# Refining a minibinder against a bacterial N-acetyltransferase domain

The surface covered by this 76-residue helical minibinder belonged to a bacterial N-acetyltransferase domain-containing protein. It combined a helical stretch, where glutamates lay among prolines and a leucine, with a patch of tyrosines and a tryptophan-bearing loop.

Target sequence: MELRLEEVIDKDQKARIARVILEDLPEWFGLPESTKEYVTESKEKPFIVAKVDDEAAGFIVLTETSPDCAEIYVMGVRKKYHRLGIGRKLNEAYETLAKENGYTYSQVKTVATGHYDTYDQTNQFYLTVGYKPLEIFPTLWDEWNPCQVYVKYLGE

Starting binder sequence: MEELFKRLNALSLKEQIEVITKFQEWLKKNNKVAYKRFKPFSHNFLAAKEYLRKMASKDPELQEEFEKIFEDYKAQ

Co-folded model of the target and the binder:
């Protein structure tokens, strides 16, 4: 099993990869309108694919939130390739790309721990790959969904 | 509303997605305020389902409409 990570430049290829992978993850990306939005917007953003034996296994997309700060726009790993460390490898390649593009920080936003099992898993992933909790904004979205912001310094 | 979502959760994932999509479409057409609040969480299906359950449990009109949509779906 050979794992390769590479940046994708071609917009149509970005769309095909994102669509195939997100459609494999209906528990997270099952609502068609939202998945279509991710696919469309990913075409216009820096995009890294992880390939296993030349098959697209996962992807991660960078978006800019300020001149100094990048954010993970969307990422997904096909179920067939879960628990092989591909998510961590995708994050590492994303951070390298963000640093190469001149960003000092990366941030991510998710619903704070203790509100949804699915977002609890997301919080744990960010902590595992070295993000630090910055602040919880109780009403940035709405009061049912407090926003946990995480930040990571991309230096060093 | 607990009972409706227990019945919904007993369906296959594909069927659950079809029903939740119909709830979302109804909100988009008929309740723009509720739709706008829901939309940021529509990017995660499991969270979207829980958000809609919570929203409907606090709004008898939404509860009635979601029940109608579910029953129409099951009648197909």
């Amino acid at each position: 099993m050979e794992l390769r990570l590479e940046e994708v430049i071609d917009k149509d290829q970005k769309a095909r990869i994102a669509r195939v992978i997100l459609e494999d993850l209906p528990e997270w990306f099952g609502l068609p309108e939202s998945t279509k939005e991710y696919v469309t917007e990913s075409k216009e953003k820096p995009f890294i694919v992880a390939k296993v034996d030349d098959e697209a296994a996962g992807f991660i997309v960078l978006t800019e939130t300020s001149p100094d700060c990048a954010e993970i726009y969307v990422m997904g790993v096909r179920k067939k390739y879960h628990r092989l460390g591909i998510g961590r490898k995708l994050n590492e390649a994303y951070e390298t790309l963000a640093k190469e593009n001149g960003y000092t920080y990366s941030q991510v936003k998710t619903v704070a721990t203790g509100h949804y099992d699915t977002y609890d898993q997301t919080n744990q992933f960010y902590l595992t790959v070295g993000y630090k909790p910055l602040e919880i904004f109780p009403t940035l979205w709405d009061e049912w969904n407090p926003c946990q912001v995480y930040v990571k310094y991309l230096g060093e | 509303m607990e009972e409706l979502f227990k019945r919904l959760n007993a369906l296959s994932l594909k069927e659950q997605i079809e029903v939740i999509t119909k709830f979302q479409e109804w909100l988009k057409k008929n309740n723009k305020v509720a739709y706008k609040r829901f939309k940021p969480f529509s990017h995660n299906f499991l969270a979207a389902k829980e958000y809609l359950r919570k929203m409907a449990s606090k709004d008898p009109e939404l509860q009635e409409e979601f029940e109608k949509i579910f029953e129409d779906y099951k009648a197909q």

All structures and changes in binding were computed predictions, unconfirmed by measurement. Each candidate was built from the current lead, initially the starting binder, and compared with it.

## Helix 4 and its neighbours at the aromatic patch

The first candidate had phenylalanine in place of Tyr51, which hydrogen-bonded to target Asp142 and rested against target Trp144 and Asn145. When this mutation was introduced, the predicted complex was about as tight as before, and the lead stayed. Phenylalanine lost the hydrogen bond but kept the packing and reached target Tyr116, suggesting that the hydroxyl was dispensable.

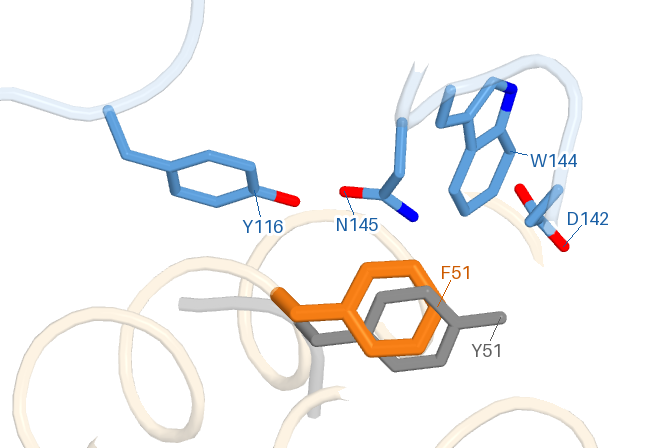
Phenylalanine (orange, new) in place of binder Tyr51 (gray, old), with target Tyr116, Asp142, Trp144 and Asn145 in blue. Only one of the repeated predictions is pictured each time, with dashes for its possible hydrogen bonds; a bond that most other predictions lack is treated as absent in the text.

Next came tryptophan in place of Ile20, lysine in place of Leu46 and histidine in place of Tyr51. Ile20 had touched target Leu31, Leu46 target Glu27 and Thr118, and Tyr51 the target's tryptophan loop. The combination seemed to hurt predicted binding badly. The binder could not be placed reliably, and no single mutation could be blamed.

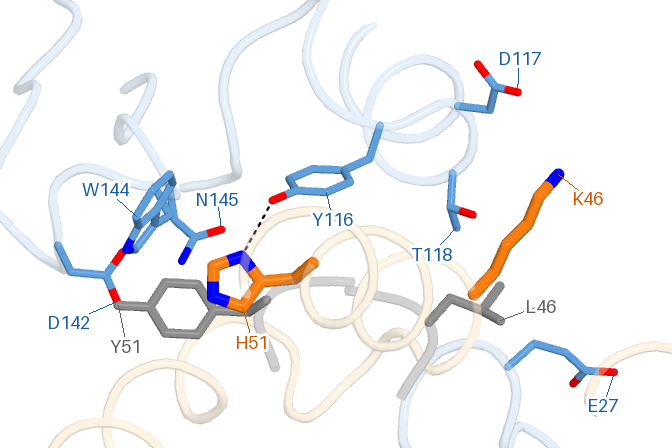
Histidine in place of binder Tyr51 and lysine in place of Leu46, near target Glu27, Thr118, Asp142 and Trp144.

Tryptophan was then tried in place of Glu50, which lay against target Tyr116. The predicted call was greatly reduced binding. No dependable structure emerged to explain it, though the bulky ring may have been hard to accommodate.

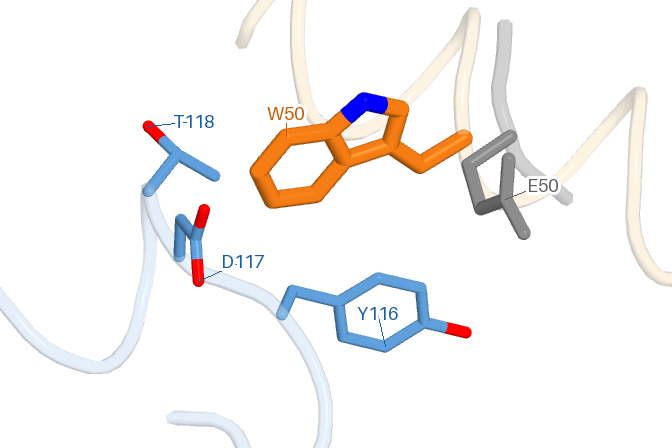
Tryptophan in place of binder Glu50, near target Tyr116, Asp117 and Thr118.

Another candidate was built with aspartate in place of Phe41, isoleucine in place of Leu46 and arginine in place of Ala47. On the target, Phe41 had touched Val111, Trp141 and Asn145, Leu46 had met Glu27 and Thr118, and Ala47 had faced Tyr116 and Tyr119. This was predicted to be much the weaker binder, and its position was uncertain. Placing charges against a largely nonpolar patch was one possible cause.

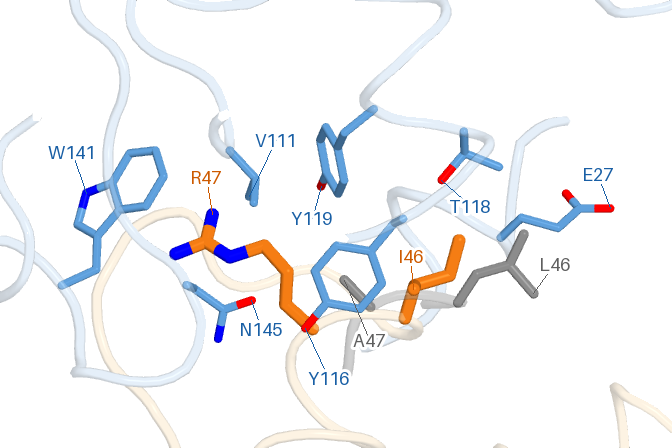
Arginine in place of binder Ala47 and isoleucine in place of Leu46, near target Glu27, Tyr116, Thr118 and Tyr119.

## Helix 2 and the loop between helices 3 and 4

Arginine went in place of Leu13, which leaned on target Pro26 and Glu27. In predicted binding, this made the candidate far inferior to the current lead. Its contacts could not be established, but the nearby glutamate apparently did not compensate for losing leucine's nonpolar fit.

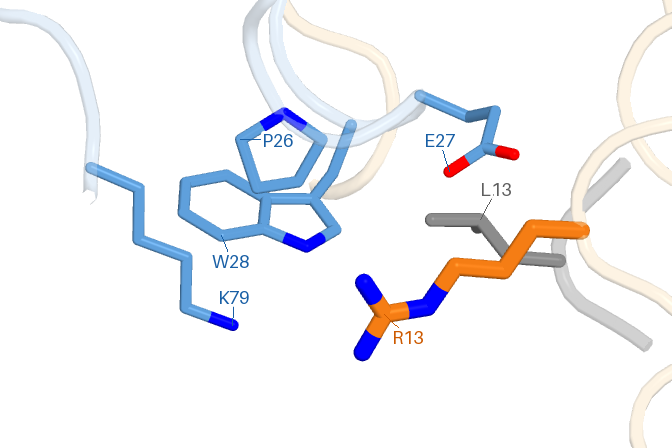
Arginine in place of binder Leu13, near target Pro26, Glu27, Trp28 and Lys79.

The binder was next altered by tryptophan in place of Phe41, alanine in place of His43 and valine in place of Asn44. Phe41 had adjoined target Val111 and Trp141, His43 had touched target Ser34 and Tyr38, and Asn44 had hydrogen-bonded to target Thr118. The modelled grip loosened sharply, leaving no trustworthy arrangement. Crowding at position 41 or loss of the asparagine's hydrogen bond might have contributed.

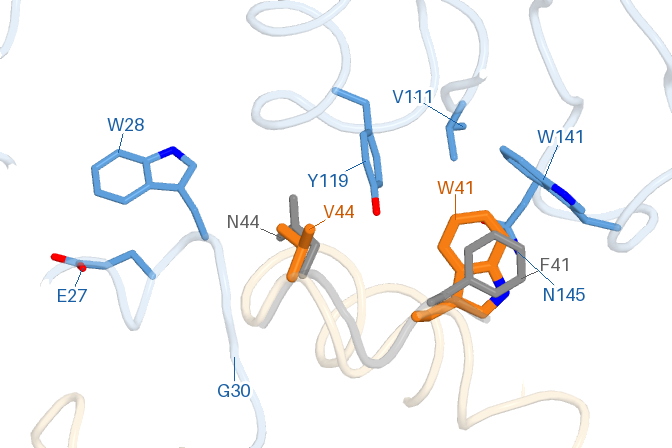
Tryptophan in place of binder Phe41 and valine in place of Asn44, near target Trp28, Val111, Tyr119 and Trp141.

When valine was introduced in place of Ile20, which touched target Leu31, the predicted complex was essentially no different in strength, and the lead stayed. Valine still reached that leucine, so the extra carbon seemed unnecessary.

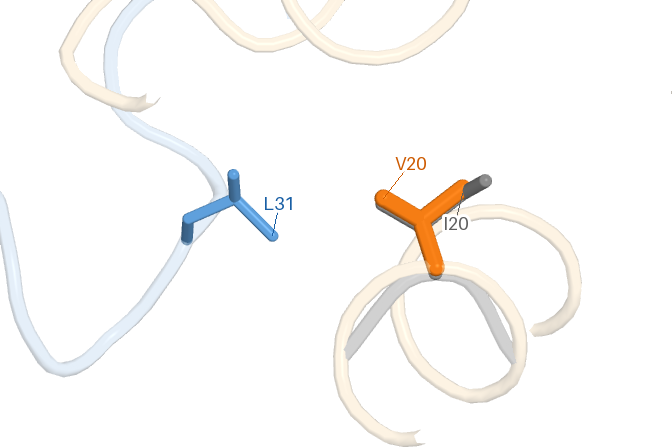
Valine in place of binder Ile20, beside target Leu31.

Glycine went in place of His43, the loop residue against target Ser34 and Tyr38. This seemed to help predicted binding, and the candidate became the current lead. Glycine only grazed the target, and binder Ile20 eased off target Leu31, but binder Phe45 gained a backbone-to-backbone hydrogen bond with target Glu27. Glycine allows backbone angles that other residues resist, which may have let the loop settle more closely.

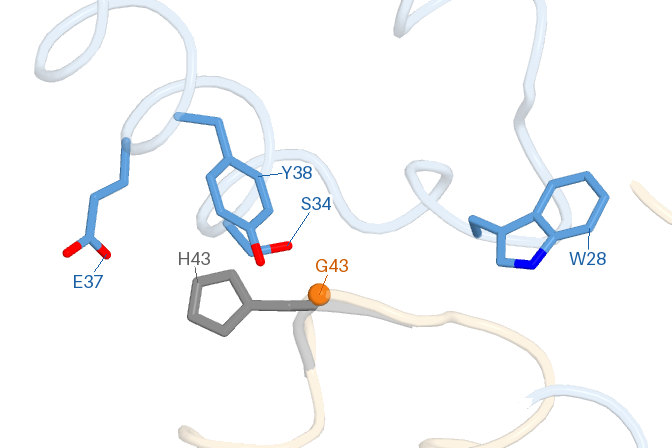
Glycine in place of binder His43, near target Trp28, Ser34, Glu37 and Tyr38.

## Helix 3 and the start of helix 4

The next candidate combined leucine in place of Tyr35, histidine in place of Phe41 and phenylalanine in place of Leu46. Tyr35 had hydrogen-bonded to target Glu33, Phe41 had touched target Val111, Trp141 and Asn145, and Leu46 had met target Glu27 and Thr118. The predicted call was reduced binding. The binder shifted: Leu35 had no lasting contact, His41 kept only target Trp141, and Phe46 lost the backbone hydrogen bond to target Glu27. Binder Lys39 also lost its salt bridge to target Glu37. New contacts elsewhere apparently did not offset these losses.

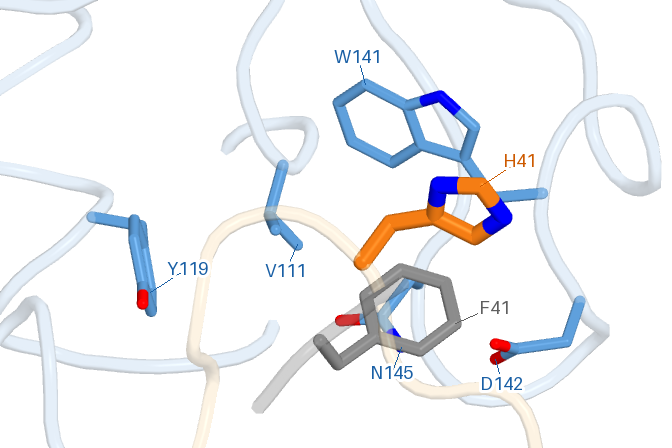
Histidine in place of binder Phe41, near target Val111, Tyr119, Trp141 and Asn145.

A candidate was built with just asparagine in place of Leu46, the neighbour of target Glu27 and Thr118. It was predicted to be the weaker binder. Asparagine added a hydrogen bond to the backbone of target Glu27, but leucine's packing disappeared, as did binder Phe45's backbone bond to that glutamate. Nonpolar packing here probably helped seat the adjoining backbone.

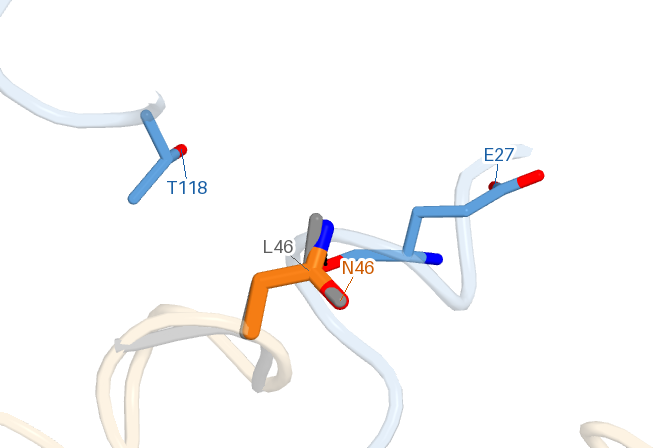
Asparagine in place of binder Leu46, beside target Glu27 and Thr118.

Proline went in place of Arg37, which formed a salt bridge with target Asp142. This left expected binding far inferior to that of the current lead, with no reliable placement. Proline removed the charge and probably also distorted helix 3, since it cannot donate a backbone hydrogen bond.

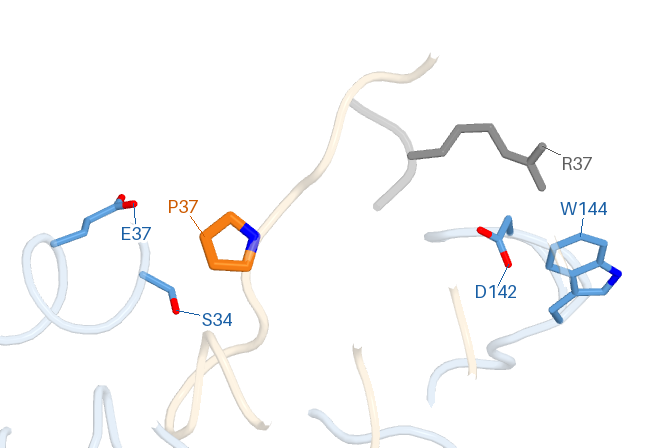
Proline in place of binder Arg37, overlaid on the lead's pose near target Ser34, Glu37, Asp142 and Trp144.

## Along the target's glutamate-bearing stretch

The binder was altered by arginine in place of Lys28, the salt-bridge partner of target Glu33. Its predicted grip stayed much as it was, and the mutation was not kept. Arginine preserved the bridge, suggesting that either positive side chain served.

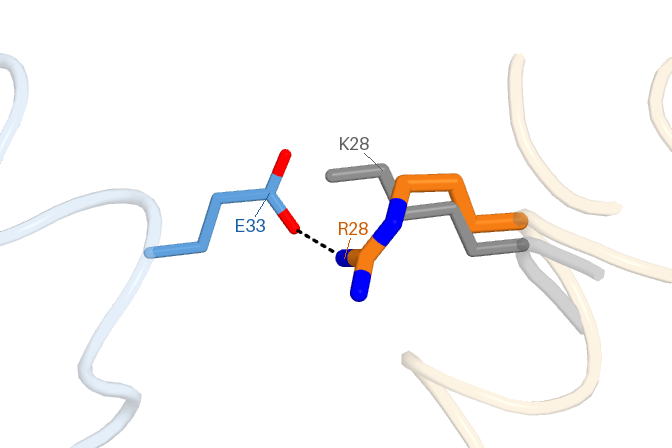
Arginine in place of binder Lys28, beside target Glu33.

When leucine was introduced in place of Thr21, which rested on target Pro32, the modelled complex was weaker. Leucine still touched the proline, but binder Gln24 lost its hydrogen bond to target Glu33. The larger side chain may have nudged helix 2 out of position.

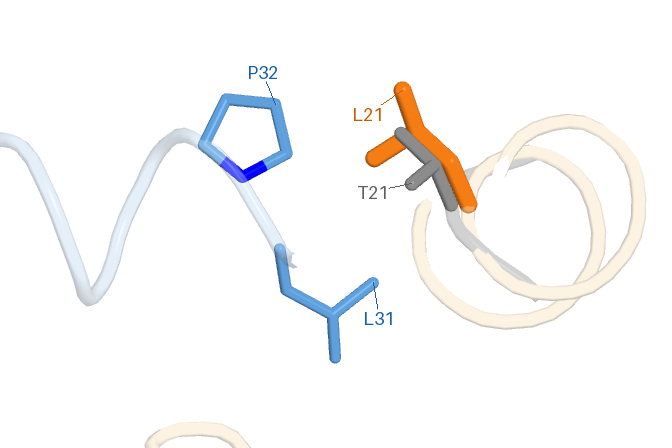
Leucine in place of binder Thr21, beside target Leu31 and Pro32.

Arginine in place of Leu13 returned, now with threonine in place of Ile20 and leucine in place of Lys39. Leu13 had covered target Pro26 and Glu27, Ile20 had brushed target Leu31, and Lys39 had paired with target Glu37. The set seemed to hurt predicted binding severely, and no credible complex emerged. Arginine alone had been similarly damaging, so the result said little about its companions.

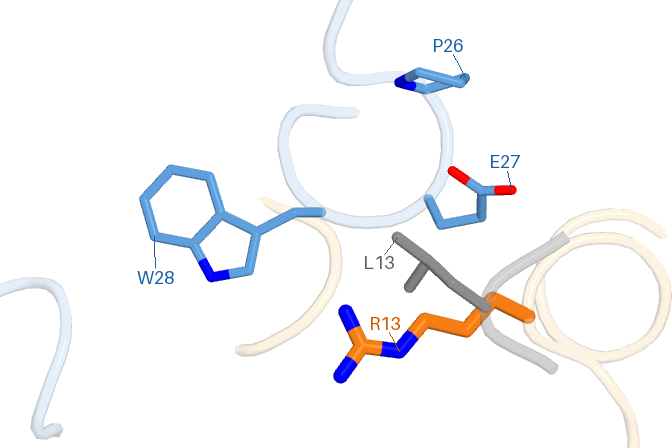
Arginine in place of binder Leu13, near target Pro26, Glu27 and Trp28.

## The aromatic patch and the face of helix 2

Methionine was tried in place of Phe41, which contacted target Val111, Trp141 and Asn145. The predicted call was enhanced binding, and this candidate, which retained Gly43, became the current lead. Methionine exchanged target Trp141 for target Tyr116 and Tyr119 while keeping the other contacts, and binder Ile20 and Phe38 settled against target Leu31. A flexible nonpolar chain probably fitted this site better than a rigid ring.

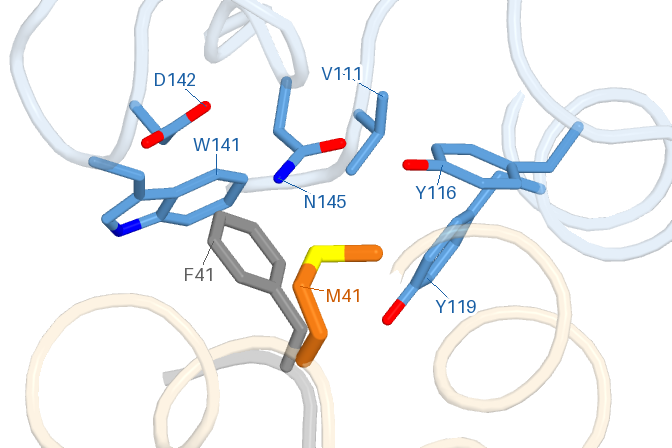
Methionine in place of binder Phe41, among target Val111, Tyr116, Tyr119, Trp141 and Asn145.

From this lead came a candidate with glutamate in place of Gln24, which by then only skimmed target Leu31 and Glu33. It was predicted to be neither stronger nor weaker, and the lead stayed. Glutamate brought a like charge near target Glu33, a cost perhaps softened by binder Lys28, which now also nestled against that residue.

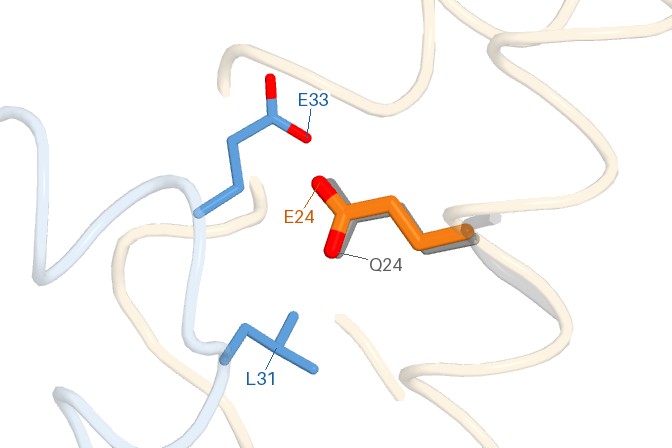
Glutamate in place of binder Gln24, near target Leu31 and Glu33.

Valine in place of Ile20, glutamate in place of Gln24 and phenylalanine in place of Tyr51 were then combined. The old residues had respectively touched target Leu31, skimmed target Glu33 and hydrogen-bonded to target Asp142. In predicted binding, the combination was superior, and it became the current lead. Val20 kept its contact, Glu24 sat near target Glu33, and Phe51 lay against target Asp142, Trp144 and Asn145 without the hydrogen bond. Each mutation had been neutral alone, although Val20 and Phe51 had been tested on the starting binder. The contacts did not explain the joint gain.

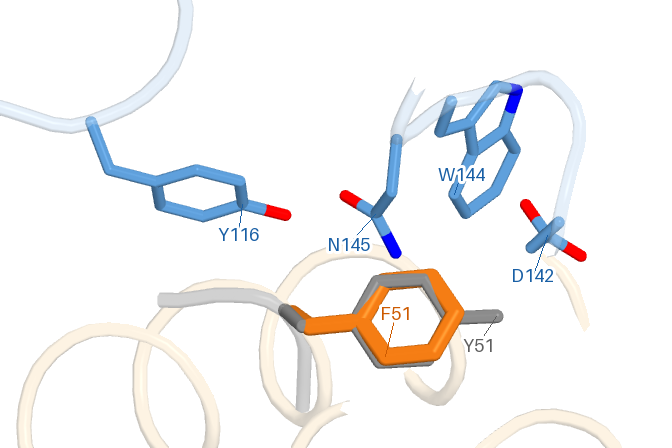
Phenylalanine in place of binder Tyr51, near target Tyr116, Asp142, Trp144 and Asn145.

The binder was also altered by glutamate in place of Lys14, which had no persistent contact with the target. Its computed grip stayed about the same, and the mutation was not kept. Glutamate made no lasting contact either, which probably explained why the charge reversal was tolerated.

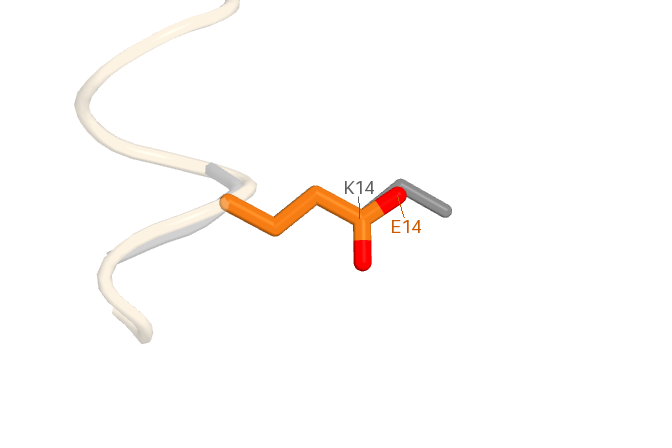
Glutamate in place of binder Lys14, with no target residue close enough to be drawn.

## The whole interface

The best design carried Val20, Glu24, Met41, Gly43 and Phe51. It was predicted to bind far better than the starting binder, through a confidently modelled interface.

Final binder sequence: MEELFKRLNALSLKEQIEVVTKFEEWLKKNNKVAYKRFKPMSGNFLAAKEFLRKMASKDPELQEEFEKIFEDYKAQ

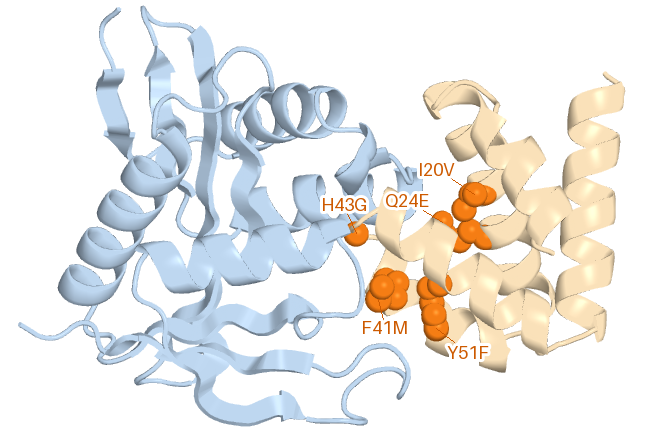
The final complex, with the target pale blue, the binder pale orange and side chains that differ from the start as orange spheres.

The predictions favored a binder whose residues 44 to 46 made backbone hydrogen bonds to target Glu27 and Trp28, preceded by glycine at 43. Around this segment they favored well-fitted nonpolar side chains: Leu13 on target Pro26, Met41 by target Val111 and Tyr116, and Leu46 against target Glu27 and Thr118. Binder position 20 accepted valine or isoleucine, and position 51 phenylalanine or tyrosine. Positive side chains at binder positions 28, 37 and 39 paired with target Glu33, Asp142 and Glu37, respectively.

The predictions argued against arginine at binder position 13, leucine at 21, proline at 37, asparagine at 46 and tryptophan at 50. Aspartate, histidine and tryptophan at 41 also fared poorly, though only combinations tested them. Overall, this target appeared to reward close backbone pairing and snug nonpolar contact more than added bulk.